# Shaping an antibody against the UPF0102 protein MAMT_02202

The target, MAMT_02202 from Verrucomicrobiota: MSLVSLLFGRPWRKNCELGRWGEREAARFLRRKGYRVLLRNVRIGGGEIDLVCRDASVLVFVEVKTRSSTEYGEPAEAVDAEKRARLVRAAYAYLEELGREEVTYRFDIVEVLAEVQAKHRIRLLSNAFGPP

The starting antibody Fv: VH: QVQLVQSGAEVKKPGSSVKVSCKASGYTFTNHYMHWVRQAPGQGLEWMGWILPHNGNTQYNEKFKGRVTITADKSTSTAYMELSSLRSEDTAVYYCARHQIYYHYWGQGTTVTVSS VL: DIQMTQSPSSLSASVGDRVTITCKASQNVYPAFAWYQQKPGKAPKSLISSRDKLQSGVPSRFSGSGSGTDFTLTISSLQPEDFATYFCQQGLGVSGTFGQGTKVEIK

Modelled complex:
């Protein structure tokens, strides 16, 4: 592996490394979009939130979907039912710990498609889903 | 203070459609999920679906798939629920409700009666 | 596909009695769980969120308890204004699920 690959981009080794890289890229992307990233990888209420952000006054719970360029199919247009339930449970637990009576919030999905040579496509699906 | 004001009672024949409105005030309409819930006489509450006015995304209870359409008009801060192919068992009070962890704010309800 | 079973469907009690109402979910729904009160001709009113958080303006005689699947609403000393129907609700599925309701009648 070249020094350039180690410093500026690297081949994907494992799904967990791809996922962590995708979350860092999503956070960087959201900051460029004007979000303030408050927390990463929150485990609460028996679930997990990839990113907790603010978009102005709105609290945003973000699910990051990361795929390599060698995976076929749509990266993520919807979160499956089990992942959605865990995310909603975690978000509700977070809101309860926050302790405020009225909080404006939403759920966003950030898709990160990793391509060869570290060229990536990032798509934000704002307000992608809601709690029942 | 949050207010949800619904359209008035309706009497409909089987096979027709009804469209109920819910005008919201006192909050940023586009930033909150709006749910529709109905209650048949003497029965419990039944969730129908929600809309997120920001992008128009919806989700419906499978029971109503194909018959329910939920829409929102951001310029008037008004949500709509349209139920088609009405049957007598669709006789109910229809509520809009703003959801934030739970249904804290409810419309006053719209009675829809389906009879021949 | 989360199923909710609420019991009893109705009960009668005297002013001052301790009343309990239960809901069971087919899977863990905590903290996405709430209790509502509904009087005839009125929209539901939220009482308790997240299993045990009393909502603003709700009398302290109301309390919630339970686990991630078994939930209990308790009225410690029933008052005449507590005549109503009570519903539980879970918020984790792709559709909201309400219990069937419990009608509380004051004797």
């Amino acid at each position: 592996m070249s020094l350039v690959s180690l410093l500026f981009g690297r081949p994907w080794r494992k799904n967990c490394e791809l996922g962590r890289w995708g979350e860092r890229e999503a956070a960087r992307f959201l900051r460029r979009k004007g979000y303030r990233v408050l927390l990463r990888n929150v485990r609460i209420g028996g679930g997990e939130i990839d990113l907790v952000c603010r978009d102005a006054s709105v609290l945003v719970f973000v699910e990051v979907k990361t795929r390599s360029s060698t995976e076929y199919g749509e990266p993520a247009e919807a979160v499956d039912a089990e992942k959605r339930a865990r995310l909603v449970r975690a978000a509700y637990a977070y809101l309860e710990e926050l302790g405020r009576e009225e909080v404006t919030y939403r759920f966003d999905i950030v898709e990160v498609l990793a391509e060869v040579q570290a060229k990536h496509r990032i798509r934000l699906l704002s307000n992608a889903f809601g709690p029942p | 203070q949050v207010q949800l004001v619904q359209s008035g009672a309706e009497v409909k024949k089987p096979g027709s459609s009804v469209k109920v409105s819910c005008k919201a005030s006192g909050y940023t309409f586009t930033n909150h999920y709006m749910h529709w819930v109905r209650q048949a006489p003497g029965q419990g509450l039944e969730w129908m679906g929600w809309i997120l006015p920001h992008n128009g995304n919806t989700q419906y209870n499978e029971k109503f798939k194909g018959r329910v359409t939920i829409t929102a008009d951001k310029s008037t801060s008004t949500a709509y629920m349209e139920l088609s192919s009405l049957r007598s068992e669709d006789t109910a009070v229809y509520y809009c409700a703003r959801h934030q962890i739970y249904y804290h704010y409810w419309g006053q309800g719209t009675t829809v009666t389906v009879s021949s | 596909d989360i199923q909710m079973t609420q019991s009893p469907s109705s009960l009668s009690a005297s002013v001052g009695d301790r009343v309990t109402i239960t809901c069971k979910a087919s899977q863990n729904v905590y903290p996405a769980f709430a209790w509502y009160q509904q009087k005839p001709g009125k929209a539901p009113k939220s009482l308790i969120s997240s299993r045990d958080k009393l909502q603003s303006g709700v009398p302290s005689r109301f309390s919630g308890s339970g686990s991630g699947t078994d939930f209990t609403l308790t009225i410690s000393s029933l008052q005449p204004e507590d005549f109503a129907t009570y519903f539980c609700q879970q918020g984790l599925g792709v559709s909201g699920t309400f219990g069937q309701g419990t009608k509380v009648e004051i004797k």

The site spans a helix bearing V88, Y92 and E96, a loop around E102 and T104, and the tail from N127 to the C-terminal P132. Target residues have no prefix, while H: and L: mark the heavy and light chains, each numbered sequentially.

All structures and effects on binding here come from prediction, not from experiment. Each design is made from the parent, the best one so far.

## 1. L:G91→R

This CDR-L3 glycine only grazes V88, Y92 and P132. What does a long, positive side chain do here?

Result: Predicted affinity increases, and this design becomes the parent. L:R91 lies against Y92 and hydrogen-bonds to both it and the P132 backbone. Bridging helix and tail probably explains the gain, though several heavy-chain contacts also rearrange.

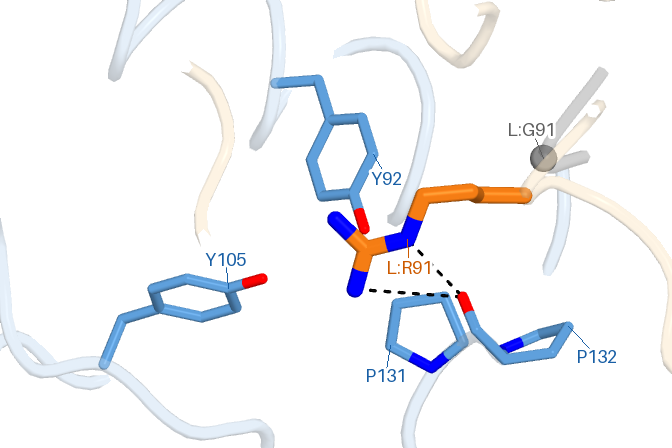
L:G91→R beside Y92, P131 and P132, with the old residue gray, the new orange and target residues blue. Only one of the repeated predictions is pictured each time, with dashes for its possible hydrogen bonds; the description keeps to bonds found in a majority of the models.

## 2. H:Y33→L + H:Y102→F

H:Y33 touches R106 and G130 and hydrogen-bonds to N127 and the F129 backbone. H:Y102 touches E101 and bonds to the E96 backbone. How do nonpolar replacements fare?

Result: The design comes out behind in the prediction, so the parent stays. H:L33 finds no lasting contact, and H:F102 rests on E96 and G99 without a hydrogen bond. Either loss could be responsible.

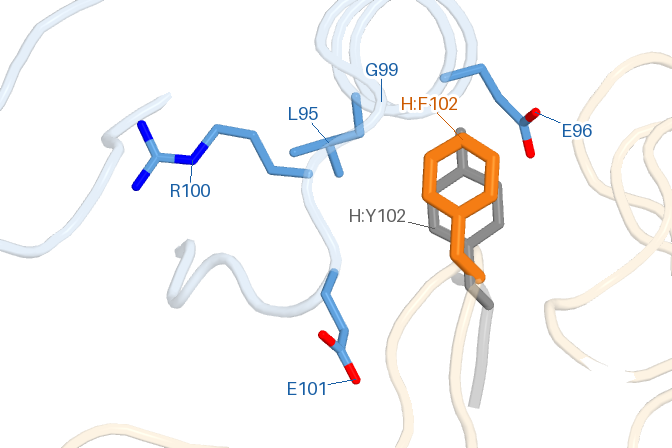
H:Y102→F near E96, G99 and E101.

## 3. H:N31→Y + H:N57→T

H:N31 sits against V58 and T104, while H:N57 bonds to the backbone of S126 and N127. What follows from replacing both asparagines?

Result: The pair is predicted to be tolerated, without displacing the parent. H:Y31 touches T104 and H:T57 touches N127. New hydrogen bonds elsewhere may offset those lost.

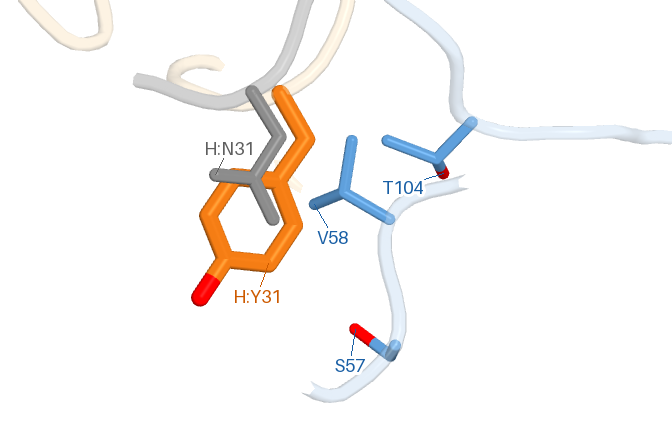
H:N31→Y beside S57, V58 and T104.

## 4. H:W50→H + L:G93→Q

H:W50 covers N127, F129 and G130, bonding to the G130 backbone, and L:G93 brushes P132. What if one shrinks and the other grows?

Result: Predicted affinity is about level, and the parent remains. H:H50 reaches only G130, and L:Q93 still just brushes P132. The contacts do not explain why this thinner interface holds up.

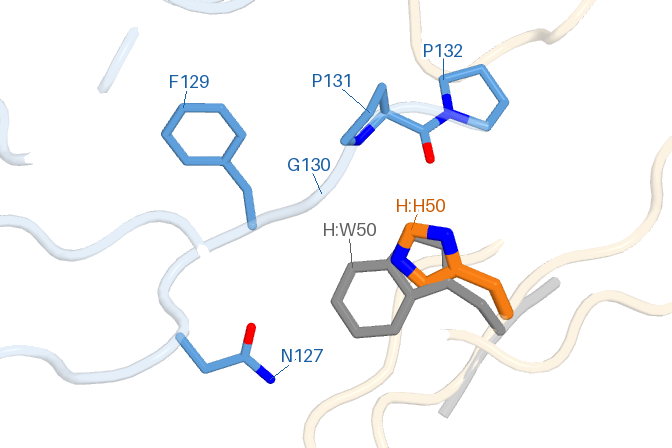
H:W50→H near N127, F129 and G130.

## 5. H:Y103→V

This CDR-H3 tyrosine has no consistent target partner. Does a small, branched residue make a difference?

Result: The prediction is roughly a tie, so tyrosine stays. H:V103 meets E101 while H:Q100 loses E102, possibly an even trade.

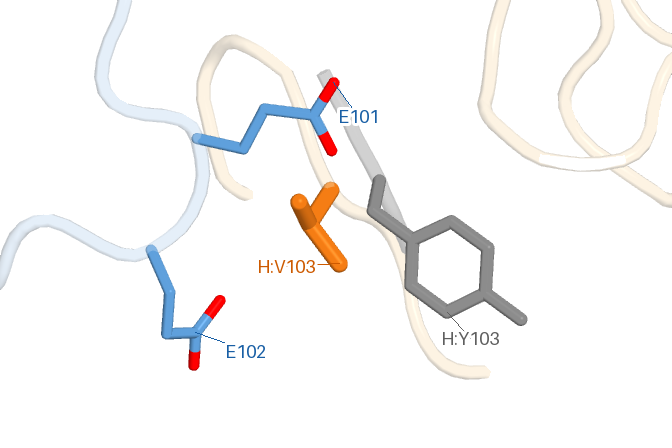
H:Y103→V beside E101 and E102.

## 6. L:K53→Y

L:K53 leans on E96. How does an aromatic ring compare with the positive charge?

Result: The change is predicted to be tolerated but is not kept. L:Y53 leans on R100 instead, suggesting that one contact substitutes for the other.

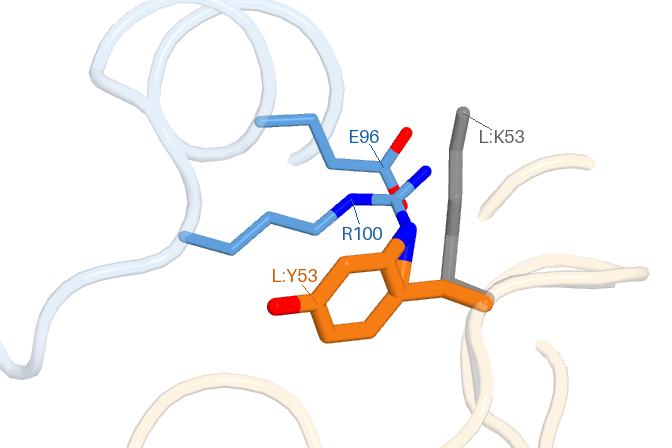
L:K53→Y with E96 and R100.

## 7. H:Q100→L + L:R91→G

H:Q100 touches E102 and bonds to the V103 backbone, while L:R91 links Y92 and P132. What do leucine and a return to glycine bring?

Result: This design is inferior by the score and is dropped. H:L100 touches E102 and Y105, and L:G91 scarcely reaches the target. Both positions lose their hydrogen bonds, and design 1 suggests that the missing arginine contributes.

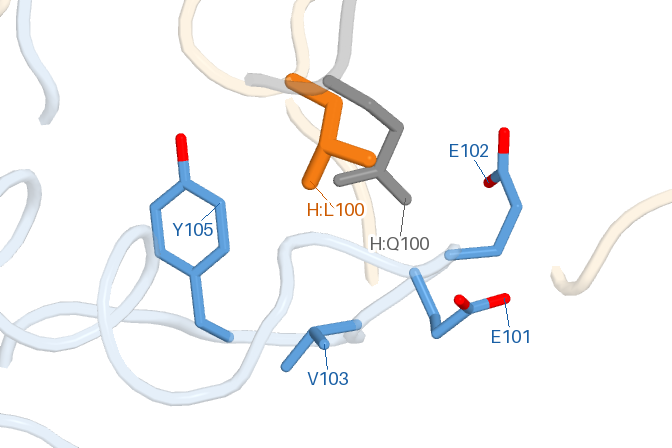
H:Q100→L near E102, V103 and Y105.

## 8. H:Y33→L + L:S50→N

H:Y33 bonds to the tail at N127 and F129, and L:S50 bonds to E96. How does leucine fare with this companion change?

Result: Predicted affinity decreases sharply, and the parent stands. The antibody cannot be placed reliably, so its new contacts are unknown. H:Y33→L has now appeared in two setbacks, but never alone.

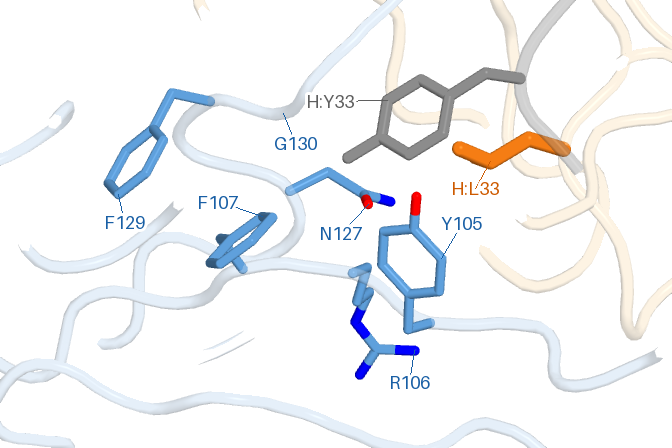
H:Y33→L near R106, N127, F129 and G130.

## 9. L:Y30→S + L:L92→F

L:Y30 bonds through its backbone to R89, and L:L92 lies on A85, V88 and R89. What happens when one ring goes and another arrives?

Result: The design comes out ahead in the prediction and becomes the parent. The antibody shifts, leaving L:S30 without a stable contact. L:F92 covers R84, A85 and V88 and bonds backbone to backbone with G130. Its broad ring may suit this helix face, though the two changes cannot be separated.

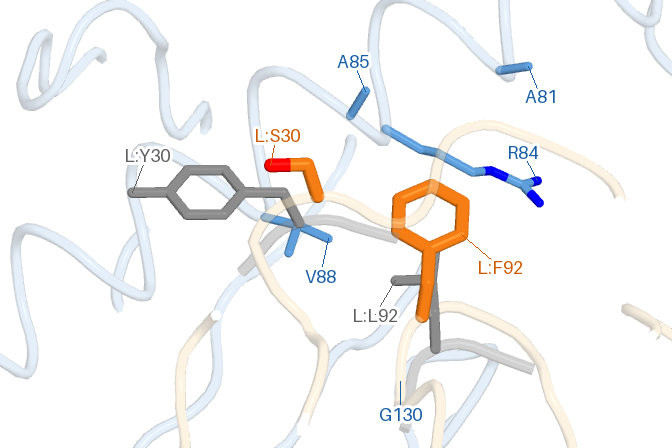
L:Y30→S + L:L92→F near R84, A85, V88 and G130, with the old binder overlaid on the new pose.

## 10. L:V94→L

L:V94 skims the tail from A128 to P131. What does one more carbon do?

Result: The change is predicted to be severely damaging, so valine stays. L:L94 contacts A81 instead. The longer side chain may disturb how CDR-L3 meets the tail, but the contacts hardly explain so large an effect.

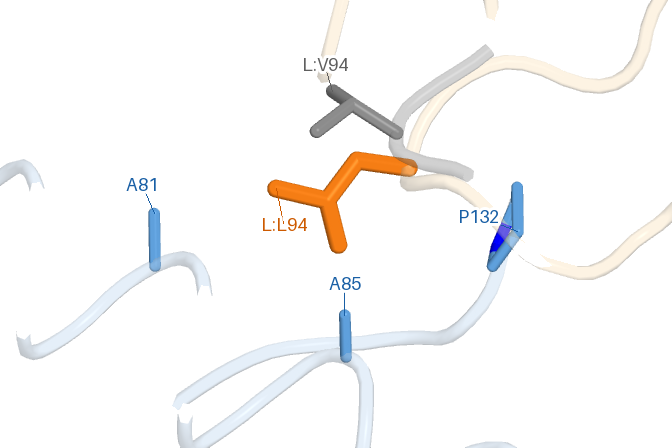
L:V94→L near A81, A85 and P132, with the old binder overlaid on the new pose.

## 11. L:A32→I + L:R91→D

L:A32 touches Y92. In this parent, L:R91 rests on P131 and bonds to the backbone of P131 and P132. What comes of added bulk and a reversed charge?

Result: The design falls far behind in the prediction and is discarded. No dependable complex emerges. Aspartate may repel the target's terminal carboxylate, and isoleucine may crowd Y92.

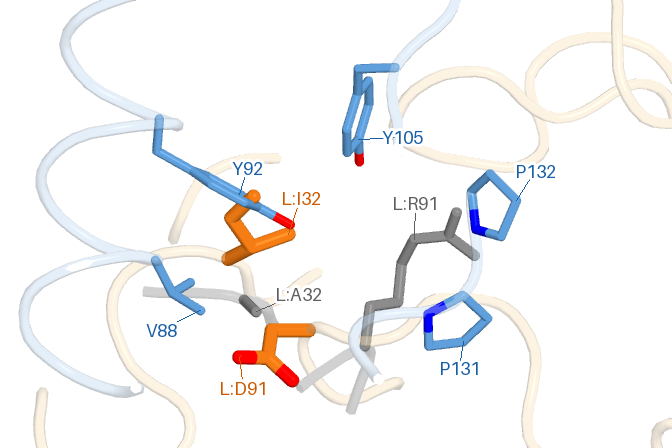
L:A32→I + L:R91→D on the parent's pose, near Y92, P131 and P132.

## 12. L:L54→M + L:R91→Q

L:L54 only just reaches R100, while L:R91 holds the terminal prolines. How do methionine and a neutral hydrogen-bond donor compare?

Result: Predicted affinity decreases steeply, leaving the parent in place. The binding geometry is uncertain. Glutamine perhaps lacks the necessary reach and charge, although methionine could contribute.

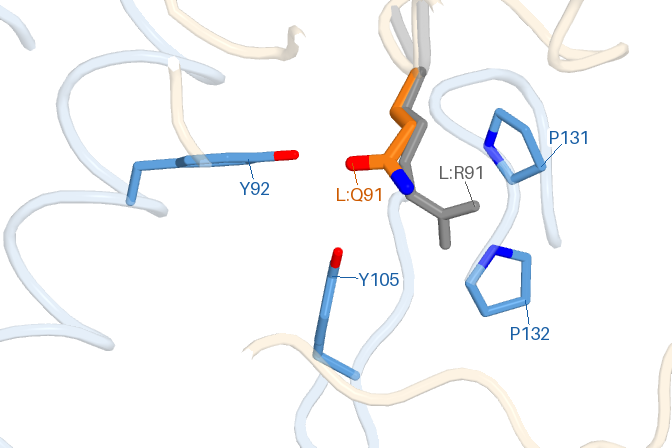
L:R91→Q on the parent's pose, near Y92, P131 and P132.

## 13. H:H54→F + L:R91→W

H:H54 contacts A56, and L:R91 bonds to the tail's end. What do large hydrophobic rings offer?

Result: The pair is far inferior by the score and is set aside. It yields no trustworthy pose. Bulk seems a poor substitute for arginine's charged, flexible donor, though phenylalanine may share the blame.

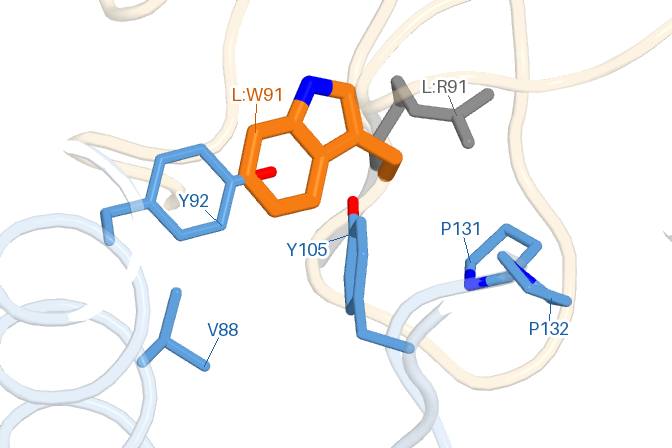
L:R91→W on the parent's pose, near V88, Y92 and P132.

## 14. H:Y103→W + L:S50→P

H:Y103 now lies along R100, E101 and E102, and L:S50 touches Y92. What do a larger ring and a rigid proline do?

Result: Together they are predicted to be advantageous, and both carry forward. H:W103 rests on R100 and E102, and L:P50 on Y92. Neither gains a partner, so closer packing or a stiffer loop is only a guess.

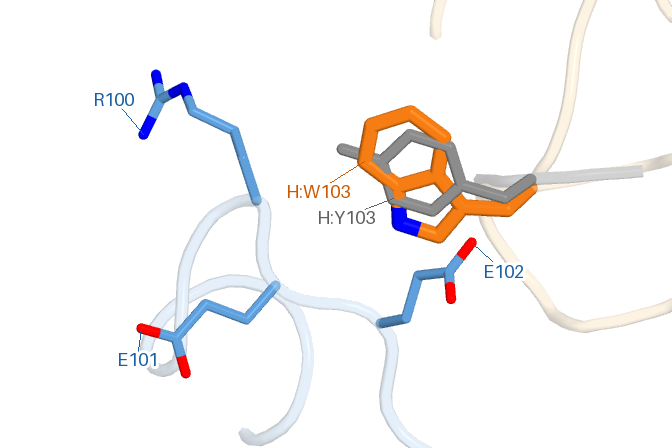
H:Y103→W beside R100, E101 and E102.

## 15. H:Y33→W + L:G93→P

H:Y33 touches T104 and P132 and bonds to N127, while L:G93 shares a backbone hydrogen bond with G130. How do tryptophan and proline fare here?

Result: Predicted affinity decreases greatly, and the parent is retained. No reliable placement is found. Proline restricts the backbone and lacks an amide hydrogen, which could break the G130 bond, and tryptophan may not fit.

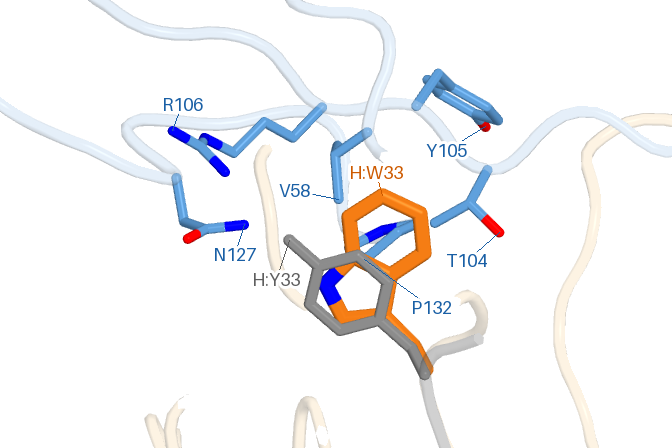
H:Y33→W on the parent's pose, near T104, N127 and P132.

## What this target wants

Design 14 is the best overall, far ahead of the start in the prediction. It carries H:Y103→W + L:Y30→S + L:S50→P + L:G91→R + L:L92→F, and its interface is modelled with confidence.

Its sequence: VH: QVQLVQSGAEVKKPGSSVKVSCKASGYTFTNHYMHWVRQAPGQGLEWMGWILPHNGNTQYNEKFKGRVTITADKSTSTAYMELSSLRSEDTAVYYCARHQIYWHYWGQGTTVTVSS VL: DIQMTQSPSSLSASVGDRVTITCKASQNVSPAFAWYQQKPGKAPKSLISPRDKLQSGVPSRFSGSGSGTDFTLTISSLQPEDFATYFCQQRFGVSGTFGQGTKVEIK

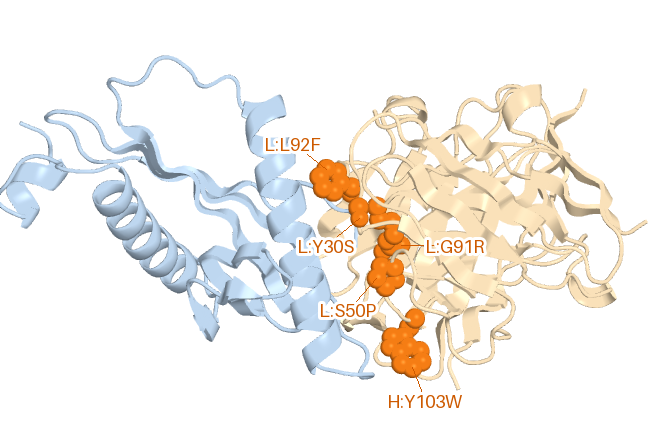
The final complex, with the target pale blue, the binder pale orange and side chains that differ from the start as orange spheres.

At the tail, the predictions favor a long, positive hydrogen-bond donor: L:R91, the only gain traced to a single change, engages the backbone of P131 and P132. The backbones of L:F92 and L:G93 pair with G130, and H:Y33 offers both a ring and a hydrogen bond to N127.

Along the helix they favor nonpolar packing, with L:F92 over A85 and V88, and L:P31, L:A32, L:P50 and H:I101 around Y92. Nearby, H:W103 covers R100 and E102, while positive H:R98 and L:K53 form salt bridges with E102 and E96, respectively.

The predictions disfavor leucine at L:94 and every tested design that replaces L:R91 or H:Y33, although each of those replacements comes with a second change. Positions H:31, H:50, H:57 and L:53 look more forgiving, at least before the pose shifts.